Biochemist: The site on the bacterial toxin HicA holds a single tryptophan, on a strand beside a helical face of leucines and charged residues. We have a nanobody to set against it, with both chains numbered sequentially rather than by an antibody scheme.

Target: MGKKEKILEQARRNPQGLSFDDFESLLLLCRWELKRQRGSHRFWYSPNKYRISIQPMKDGKAKAYQVKQFLETYDRENG

Starting binder: DVQLVESGGGLVQAGGSLGLSCAASGTIDDIFRIGWYRQAPGKQREMVATSKLKMLTNYADSAKGRFTISRDNAKNTVYLQMNSLKPEDTAVYYCNYKLIGFSEENDEYWGQGTQVTVSS

Folding the sequences together gives this model.
Amino acid sequence: MGKKEKILEQARRNPQGLSFDDFESLLLLCRWELKRQRGSHRFWYSPNKYRISIQPMKDGKAKAYQVKQFLETYDRENG
Amino acid sequence: DVQLVESGGGLVQAGGSLGLSCAASGTIDDIFRIGWYRQAPGKQREMVATSKLKMLTNYADSAKGRFTISRDNAKNTVYLQMNSLKPEDTAVYYCNYKLIGFSEENDEYWGQGTQVTVSS
């Protein structure tokens, strides 16, 4: 199982437990592009140019609803 | 596996400059984050400079305007240029690589450290 598939499995199983670094690694592995940072917000674009705004929680984890937003877009684009 | 070899540390007068480098053994393809950290005696290790996603450079307040992190992909080497050095910059400096990947897979590597001593 490759790196993308391992992180994707964790994101689906437990989005609340995914670190923000792992989330951004997943975005890179899925060919998303970071286009802009404004404060703590980072704006990522999917290959089909859907934009998601993400930011870390204070403990360094990803916000679960942002992971779910990514998963919905990813599934729609690769489904 | 990946081994990191730091160099460039030493003794320097206050106001001087010093360049640190961190060479990685083997092939390093997809780096998520590179960084320099330091630890002075009796203090916790602290971030000095990081570069993430090739565009998100972050510096500690104490380093801003004086230190610059950079990378030479052809040499698999990361640099920290330190200018206007002060005695409070005295510490062991460590380089750190995190590869794109799952954090549960031990994709993070640390060097052994290089001593920087700034005399007045």

Structural biologist: Every structure and binding effect we discuss is computed, not measured. Each variant is compared with its parent, the best design so far.

Biochemist: Binder Leu53 touches target Leu28, Leu34 and Trp44; Leu56 touches Leu34, Gln37 and Arg42; Glu105 pairs with Lys6. Is Leu53→Ala with Leu56→Pro and Glu105→Phe a gain of affinity?

Structural biologist: No, predicted affinity falls, and no reliable complex emerges. Lost hydrophobic bulk, a constrained backbone or the missing salt bridge could each be responsible.

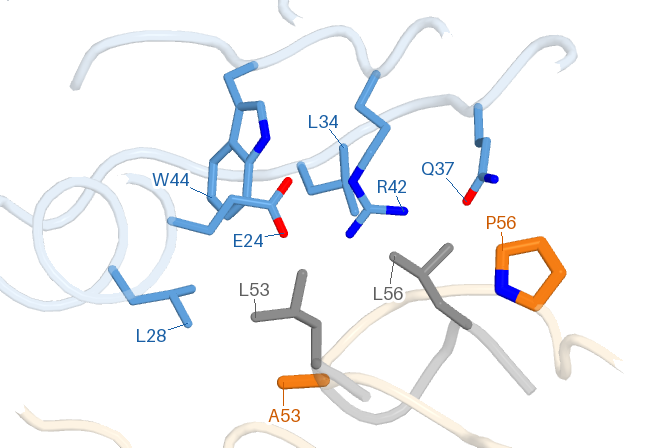
Leu53→Ala and Leu56→Pro near Leu34, Arg42 and Trp44, with old side chains gray, new ones orange and target residues blue. Throughout, dashed lines are the polar contacts of just the one model drawn; the text counts only contacts that most of the models share.

Biochemist: Binder Ser103 hydrogen-bonds to target Asp22 through backbone and side chain. Is Ser103→Arg bad news?

Structural biologist: No, predicted binding rises, making this the parent. Arg103 hydrogen-bonds to target Gln10, while binder Asp30 gains Leu29 and Met55 gains Arg36. Other contacts disappear, so the cause is unclear.

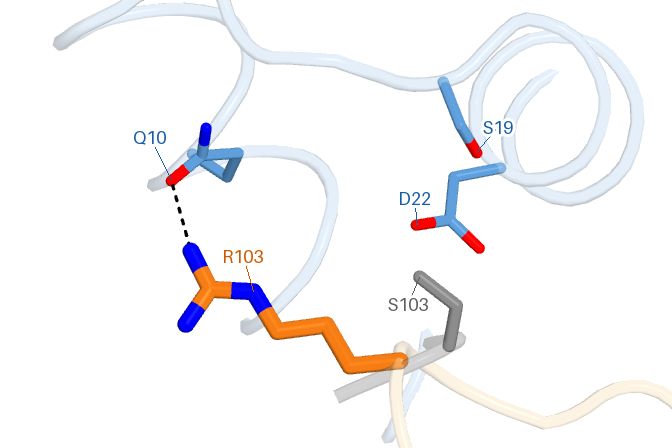
Ser103→Arg with target Gln10, Ser19 and Asp22.

Biochemist: Binder Asp30 touches target Leu29, Leu53 sits against Trp44 and its neighbors, and Gly101 grazes Lys3, Ile7 and Asp22. Say we engineer Asp30→Tyr, Leu53→Phe and Gly101→Asn. Gain, loss or no change?

Structural biologist: A large predicted loss, with no dependable placement. All three add bulk, so crowding is plausible.

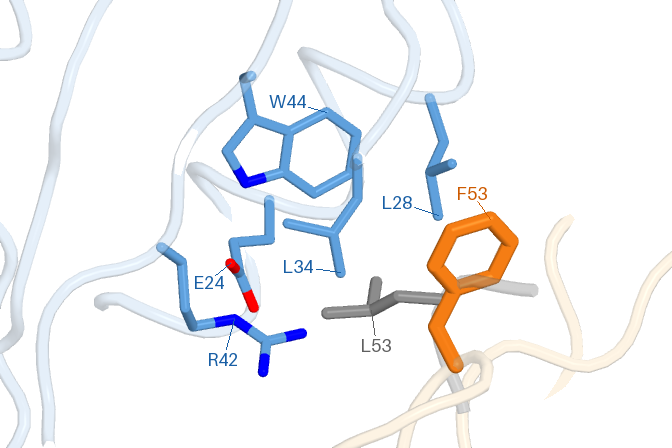
Leu53→Phe among target Leu28, Leu34 and Trp44.

Biochemist: Asp30→Ala with Leu53→Ala trims the side chains facing target Leu29 and the Trp44 patch. Beneficial, detrimental or neutral?

Structural biologist: Strongly detrimental in the model, and the binding mode is uncertain. Alanine probably cannot cover that hydrophobic patch, though the Asp30 mutation may contribute.

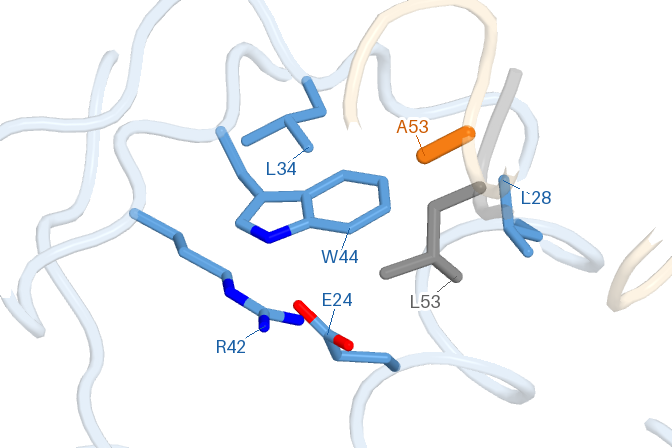
Leu53→Ala facing target Leu28, Leu34 and Trp44.

Biochemist: Binder Phe32 touches target Asp21; Ile100 touches Ser25, Leu28 and Leu29; Phe102 touches Lys6, Ile7, Gln10 and Asp22. Do Phe32→Leu, Ile100→Ala and Phe102→Leu raise affinity?

Structural biologist: Yes, predicted affinity improves, and all three carry forward. Leu32 adds target Glu24, Ala100 gives up Leu28 but keeps its backbone bond to Lys3, and Leu102 loses Gln10, as does Arg103. Binder Arg33 and Lys52 gain salt bridges to target Asp21. Smaller side chains may let the loops settle better, but no single mutation can be credited.

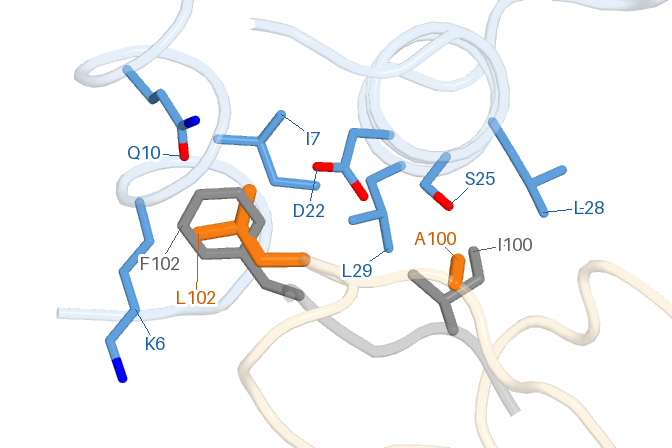
Phe102→Leu and Ile100→Ala against target Lys6, Ile7, Ser25 and Leu29.

Biochemist: The backbones of binder Gly101 and Arg103 now bond to target Ser25 and Asp22 respectively, and Glu104 lies near Asp22. Do Gly101→Arg, Arg103→Ile and Glu104→Asp spell trouble?

Structural biologist: Yes, predicted binding suffers badly, leaving no trustworthy complex. Replacing glycine may distort CDR3, although the other mutations confound that reading.

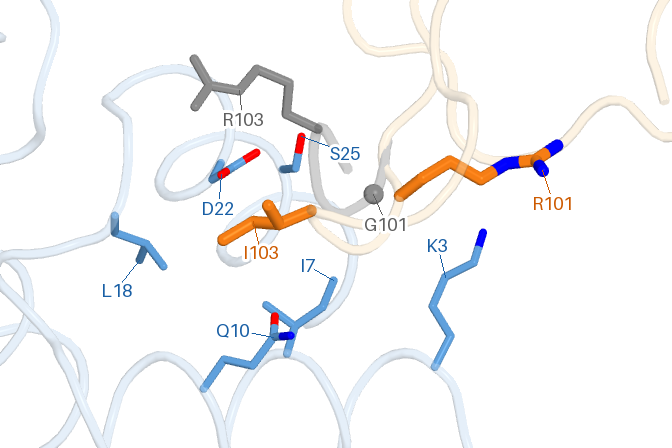
Gly101→Arg and Arg103→Ile near target Lys3, Asp22 and Ser25.

Biochemist: Binder Leu32 touches target Asp21 and Glu24, Ala100 rests on Ser25 and Leu29, and Asp107 pairs with Lys3. Suppose we make Leu32→Phe, Ala100→Asp and Asp107→Glu. Which way does binding go?

Structural biologist: Sharply down in the prediction, without a settled orientation. One suspect is Asp100, which would press a charge against the target's leucine surface.

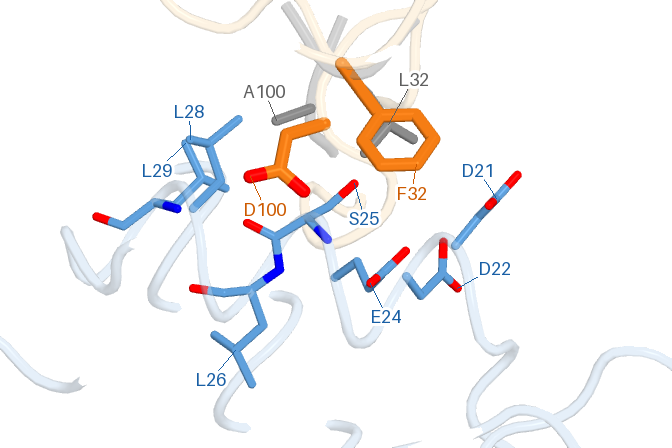
Leu32→Phe and Ala100→Asp laid onto the parent's pose, near target Asp21, Ser25 and Leu29.

Biochemist: Binder Asp29 pairs with target Lys3, Leu32 meets Asp21 and Glu24, and Leu102 touches Lys6, Ile7 and Asp22. Which label fits Asp29→Tyr, Leu32→Gln and Leu102→Glu?

Structural biologist: Detrimental, severely so by prediction, and the docking is unreliable. Removing a salt bridge while making two leucines polar could cost both attraction and packing.

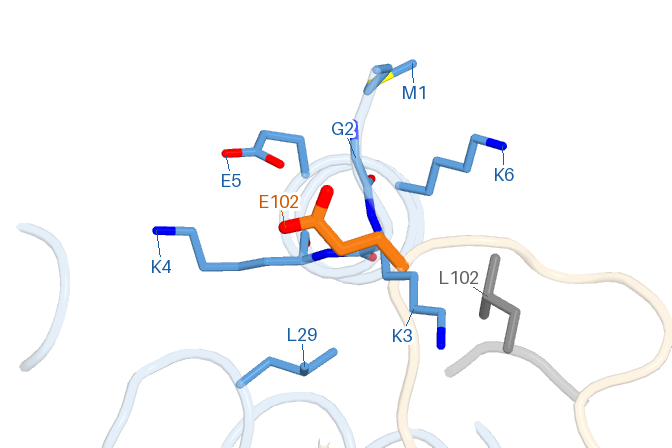
Leu102→Glu laid onto the parent's pose, with target Lys3, Lys6 and Leu29.

Biochemist: Binder Leu53 contacts target Glu24, Leu34 and Trp44, while Arg103 holds Asp22 by its backbone. Does Leu53→Val with Arg103→Gly gain affinity?

Structural biologist: No, it reduces predicted affinity. Gly103 keeps the backbone bond, but Val53 reaches only target Leu34, suggesting that valine is too short.

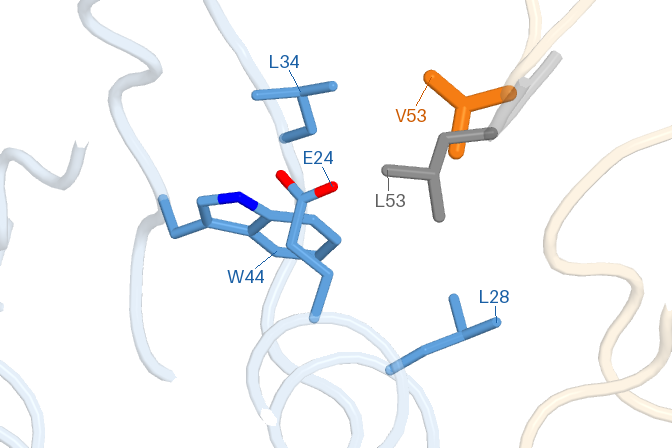
Leu53→Val with target Glu24, Leu28, Leu34 and Trp44.

Biochemist: Is Arg103→Gly alone bad news, given that backbone bond to target Asp22?

Structural biologist: No, it is predicted to be neutral, and the parent stays. The bond survives, although binder Leu102 slips off target Lys6. The arginine side chain seems dispensable here, which points to Val53 for the previous loss.

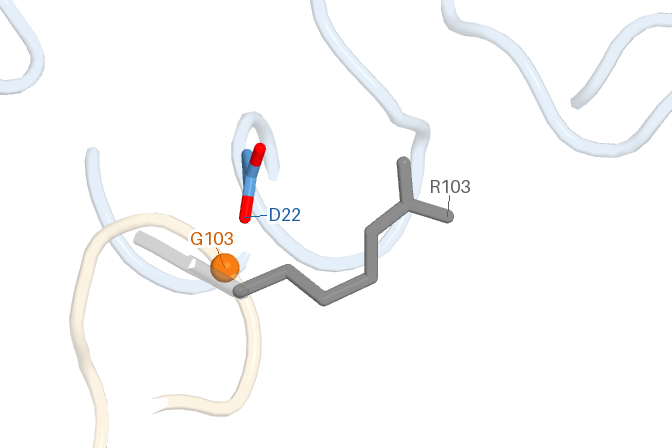
Arg103→Gly beside target Asp22.

Biochemist: Say we build in Ala100→Ser and Leu102→Phe, where the old residues meet target Ser25 and Leu29, and Lys6, Ile7 and Asp22, respectively. Gain or loss?

Structural biologist: A large computed loss, with no convincing arrangement. Earlier parents accommodate Phe102, so a hydroxyl near target Leu29 may be the problem, or perhaps the combination.

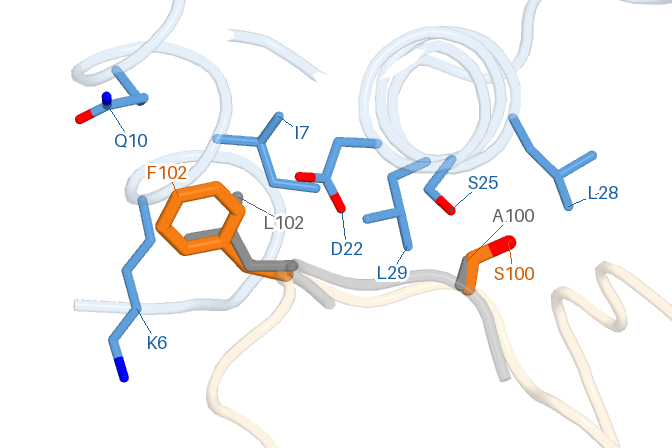
Ala100→Ser and Leu102→Phe near target Ile7, Ser25 and Leu29.

Biochemist: Binder Leu56 touches target Leu34, Gln37 and Arg42, and Lys98 has no steady partner. How would you label Leu56→Val with Lys98→Arg?

Structural biologist: Beneficial, as modelled, so this becomes the parent. Val56 keeps only target Arg42, Arg98 has no lasting contact, and binder Met55 picks up Arg36 and Gln37. Valine may make room for the methionine, but neither mutation is isolated.

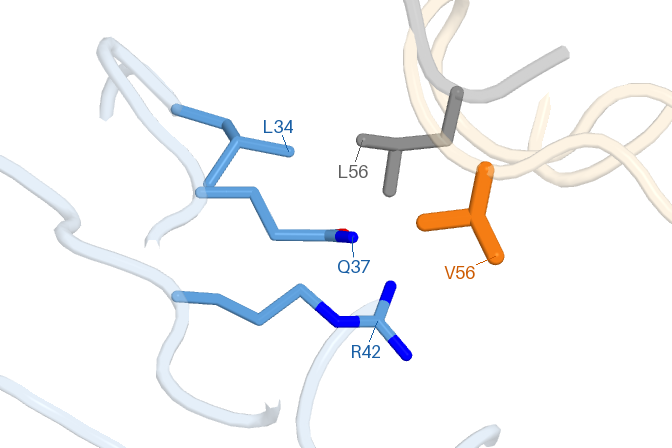
Leu56→Val with target Leu34, Gln37 and Arg42.

Biochemist: Binder Gly101 has its backbone bond to target Ser25. Is Gly101→Arg by itself a gain-of-affinity mutation?

Structural biologist: No, predicted affinity drops steeply. Arg101 lies against target Lys3, and both the Ser25 bond and binder Ala100's bond to Lys3 vanish. New salt bridges from binder Asp29 and Asp30 to Lys3 do not compensate. This spot apparently needs glycine's small size or flexibility.

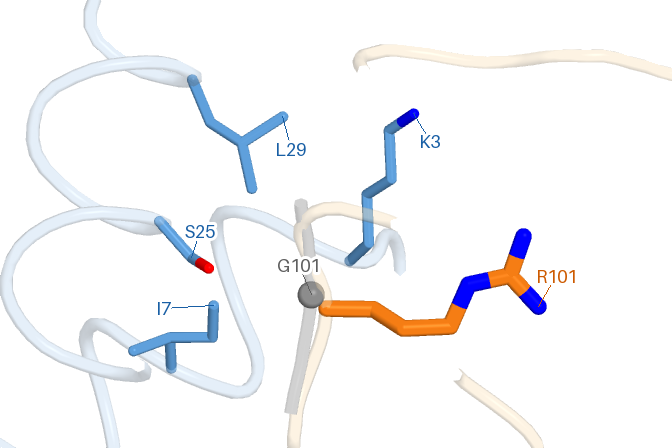
Gly101→Arg among target Lys3, Ile7, Ser25 and Leu29.

Biochemist: Does Arg103→Lys hurt, at the position whose backbone bonds to target Asp22?

Structural biologist: No, computed binding is about the same, so arginine stays. Lysine makes the same bond, again suggesting that the backbone does the work.

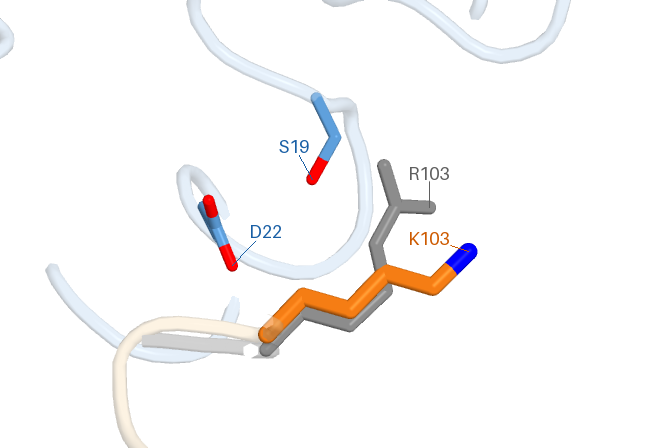
Arg103→Lys near target Ser19 and Asp22.

Biochemist: Binder Asp30 touches target Leu29 and pairs with Arg31, while Met55 spans Leu34, Arg36 and Gln37. If we introduce Asp30→Asn and Met55→Leu, what changes?

Structural biologist: Expect a loss. Asn30 touches target Leu28 and Leu29 but forfeits the salt bridge, and Leu55 misses Gln37. Either the missing charge or the shorter reach could explain it.

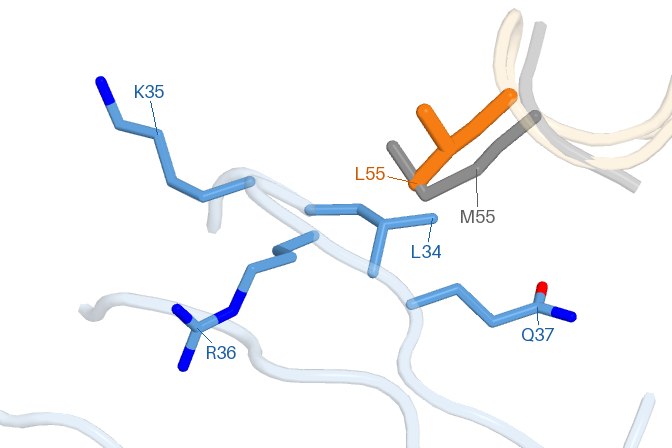
Met55→Leu beside target Leu34, Arg36 and Gln37.

Biochemist: Binder Leu102 contacts target Lys6, Ile7 and Gln10, and Asp107 pairs with Lys3. Choose a label for Leu102→Val with Asp107→Asn.

Structural biologist: Detrimental, the prediction says. Val102 loses target Gln10, and Asn107 offers Lys3 only a hydrogen bond. Both changes plausibly weaken the hold on that helix, despite a new salt bridge from binder Arg98 to target Asp22.

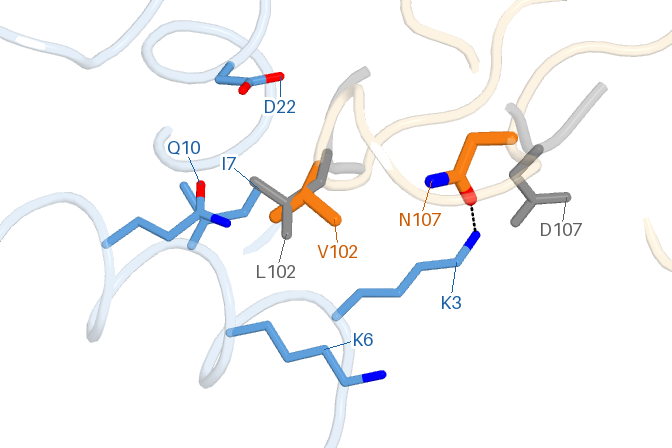
Leu102→Val and Asp107→Asn with target Lys3, Lys6, Ile7 and Gln10.

Biochemist: Which design comes out best?

Structural biologist: The one carrying Phe32→Leu, Leu56→Val, Lys98→Arg, Ile100→Ala, Phe102→Leu and Ser103→Arg. It is predicted to bind far better than the start, with a confidently modelled interface.

Final binder: DVQLVESGGGLVQAGGSLGLSCAASGTIDDILRIGWYRQAPGKQREMVATSKLKMVTNYADSAKGRFTISRDNAKNTVYLQMNSLKPEDTAVYYCNYRLAGLREENDEYWGQGTQVTVSS

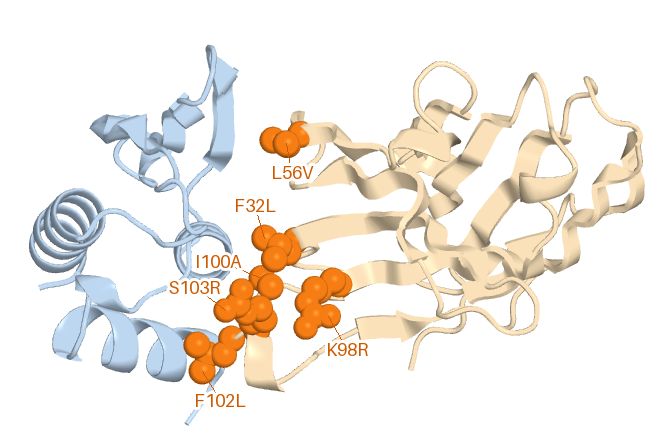
The whole final complex, with the target pale blue, the binder pale orange and side chains that differ from the start as orange spheres.

Biochemist: So what does this target want from a binder?

Structural biologist: The predictions favor leucine at binder position 53, covering target Leu28, Leu34 and Trp44, with Met55 and a compact Val56 along the adjoining strands. Against the helices, they favor small, nonpolar Ala100, glycine at 101 and leucine at 102, with backbone bonds from CDR3 to target Lys3, Ser25 and Asp22. Position 103 accepts arginine, lysine or glycine.

Complementary charges surround that core. Binder Arg33 and Lys52 meet target Asp21, beside binder Leu32, and Lys52 also reaches Glu24. Binder Asp30, Glu105 and Asp107 pair with target Arg31, Lys6 and Lys3, respectively.

The clearest things to avoid are a bulky residue at binder position 101 and a shortened one at 53. Polar residues at 100 or 102 and removal of those acidic charges also look unfavorable, though that evidence comes only from combined mutations.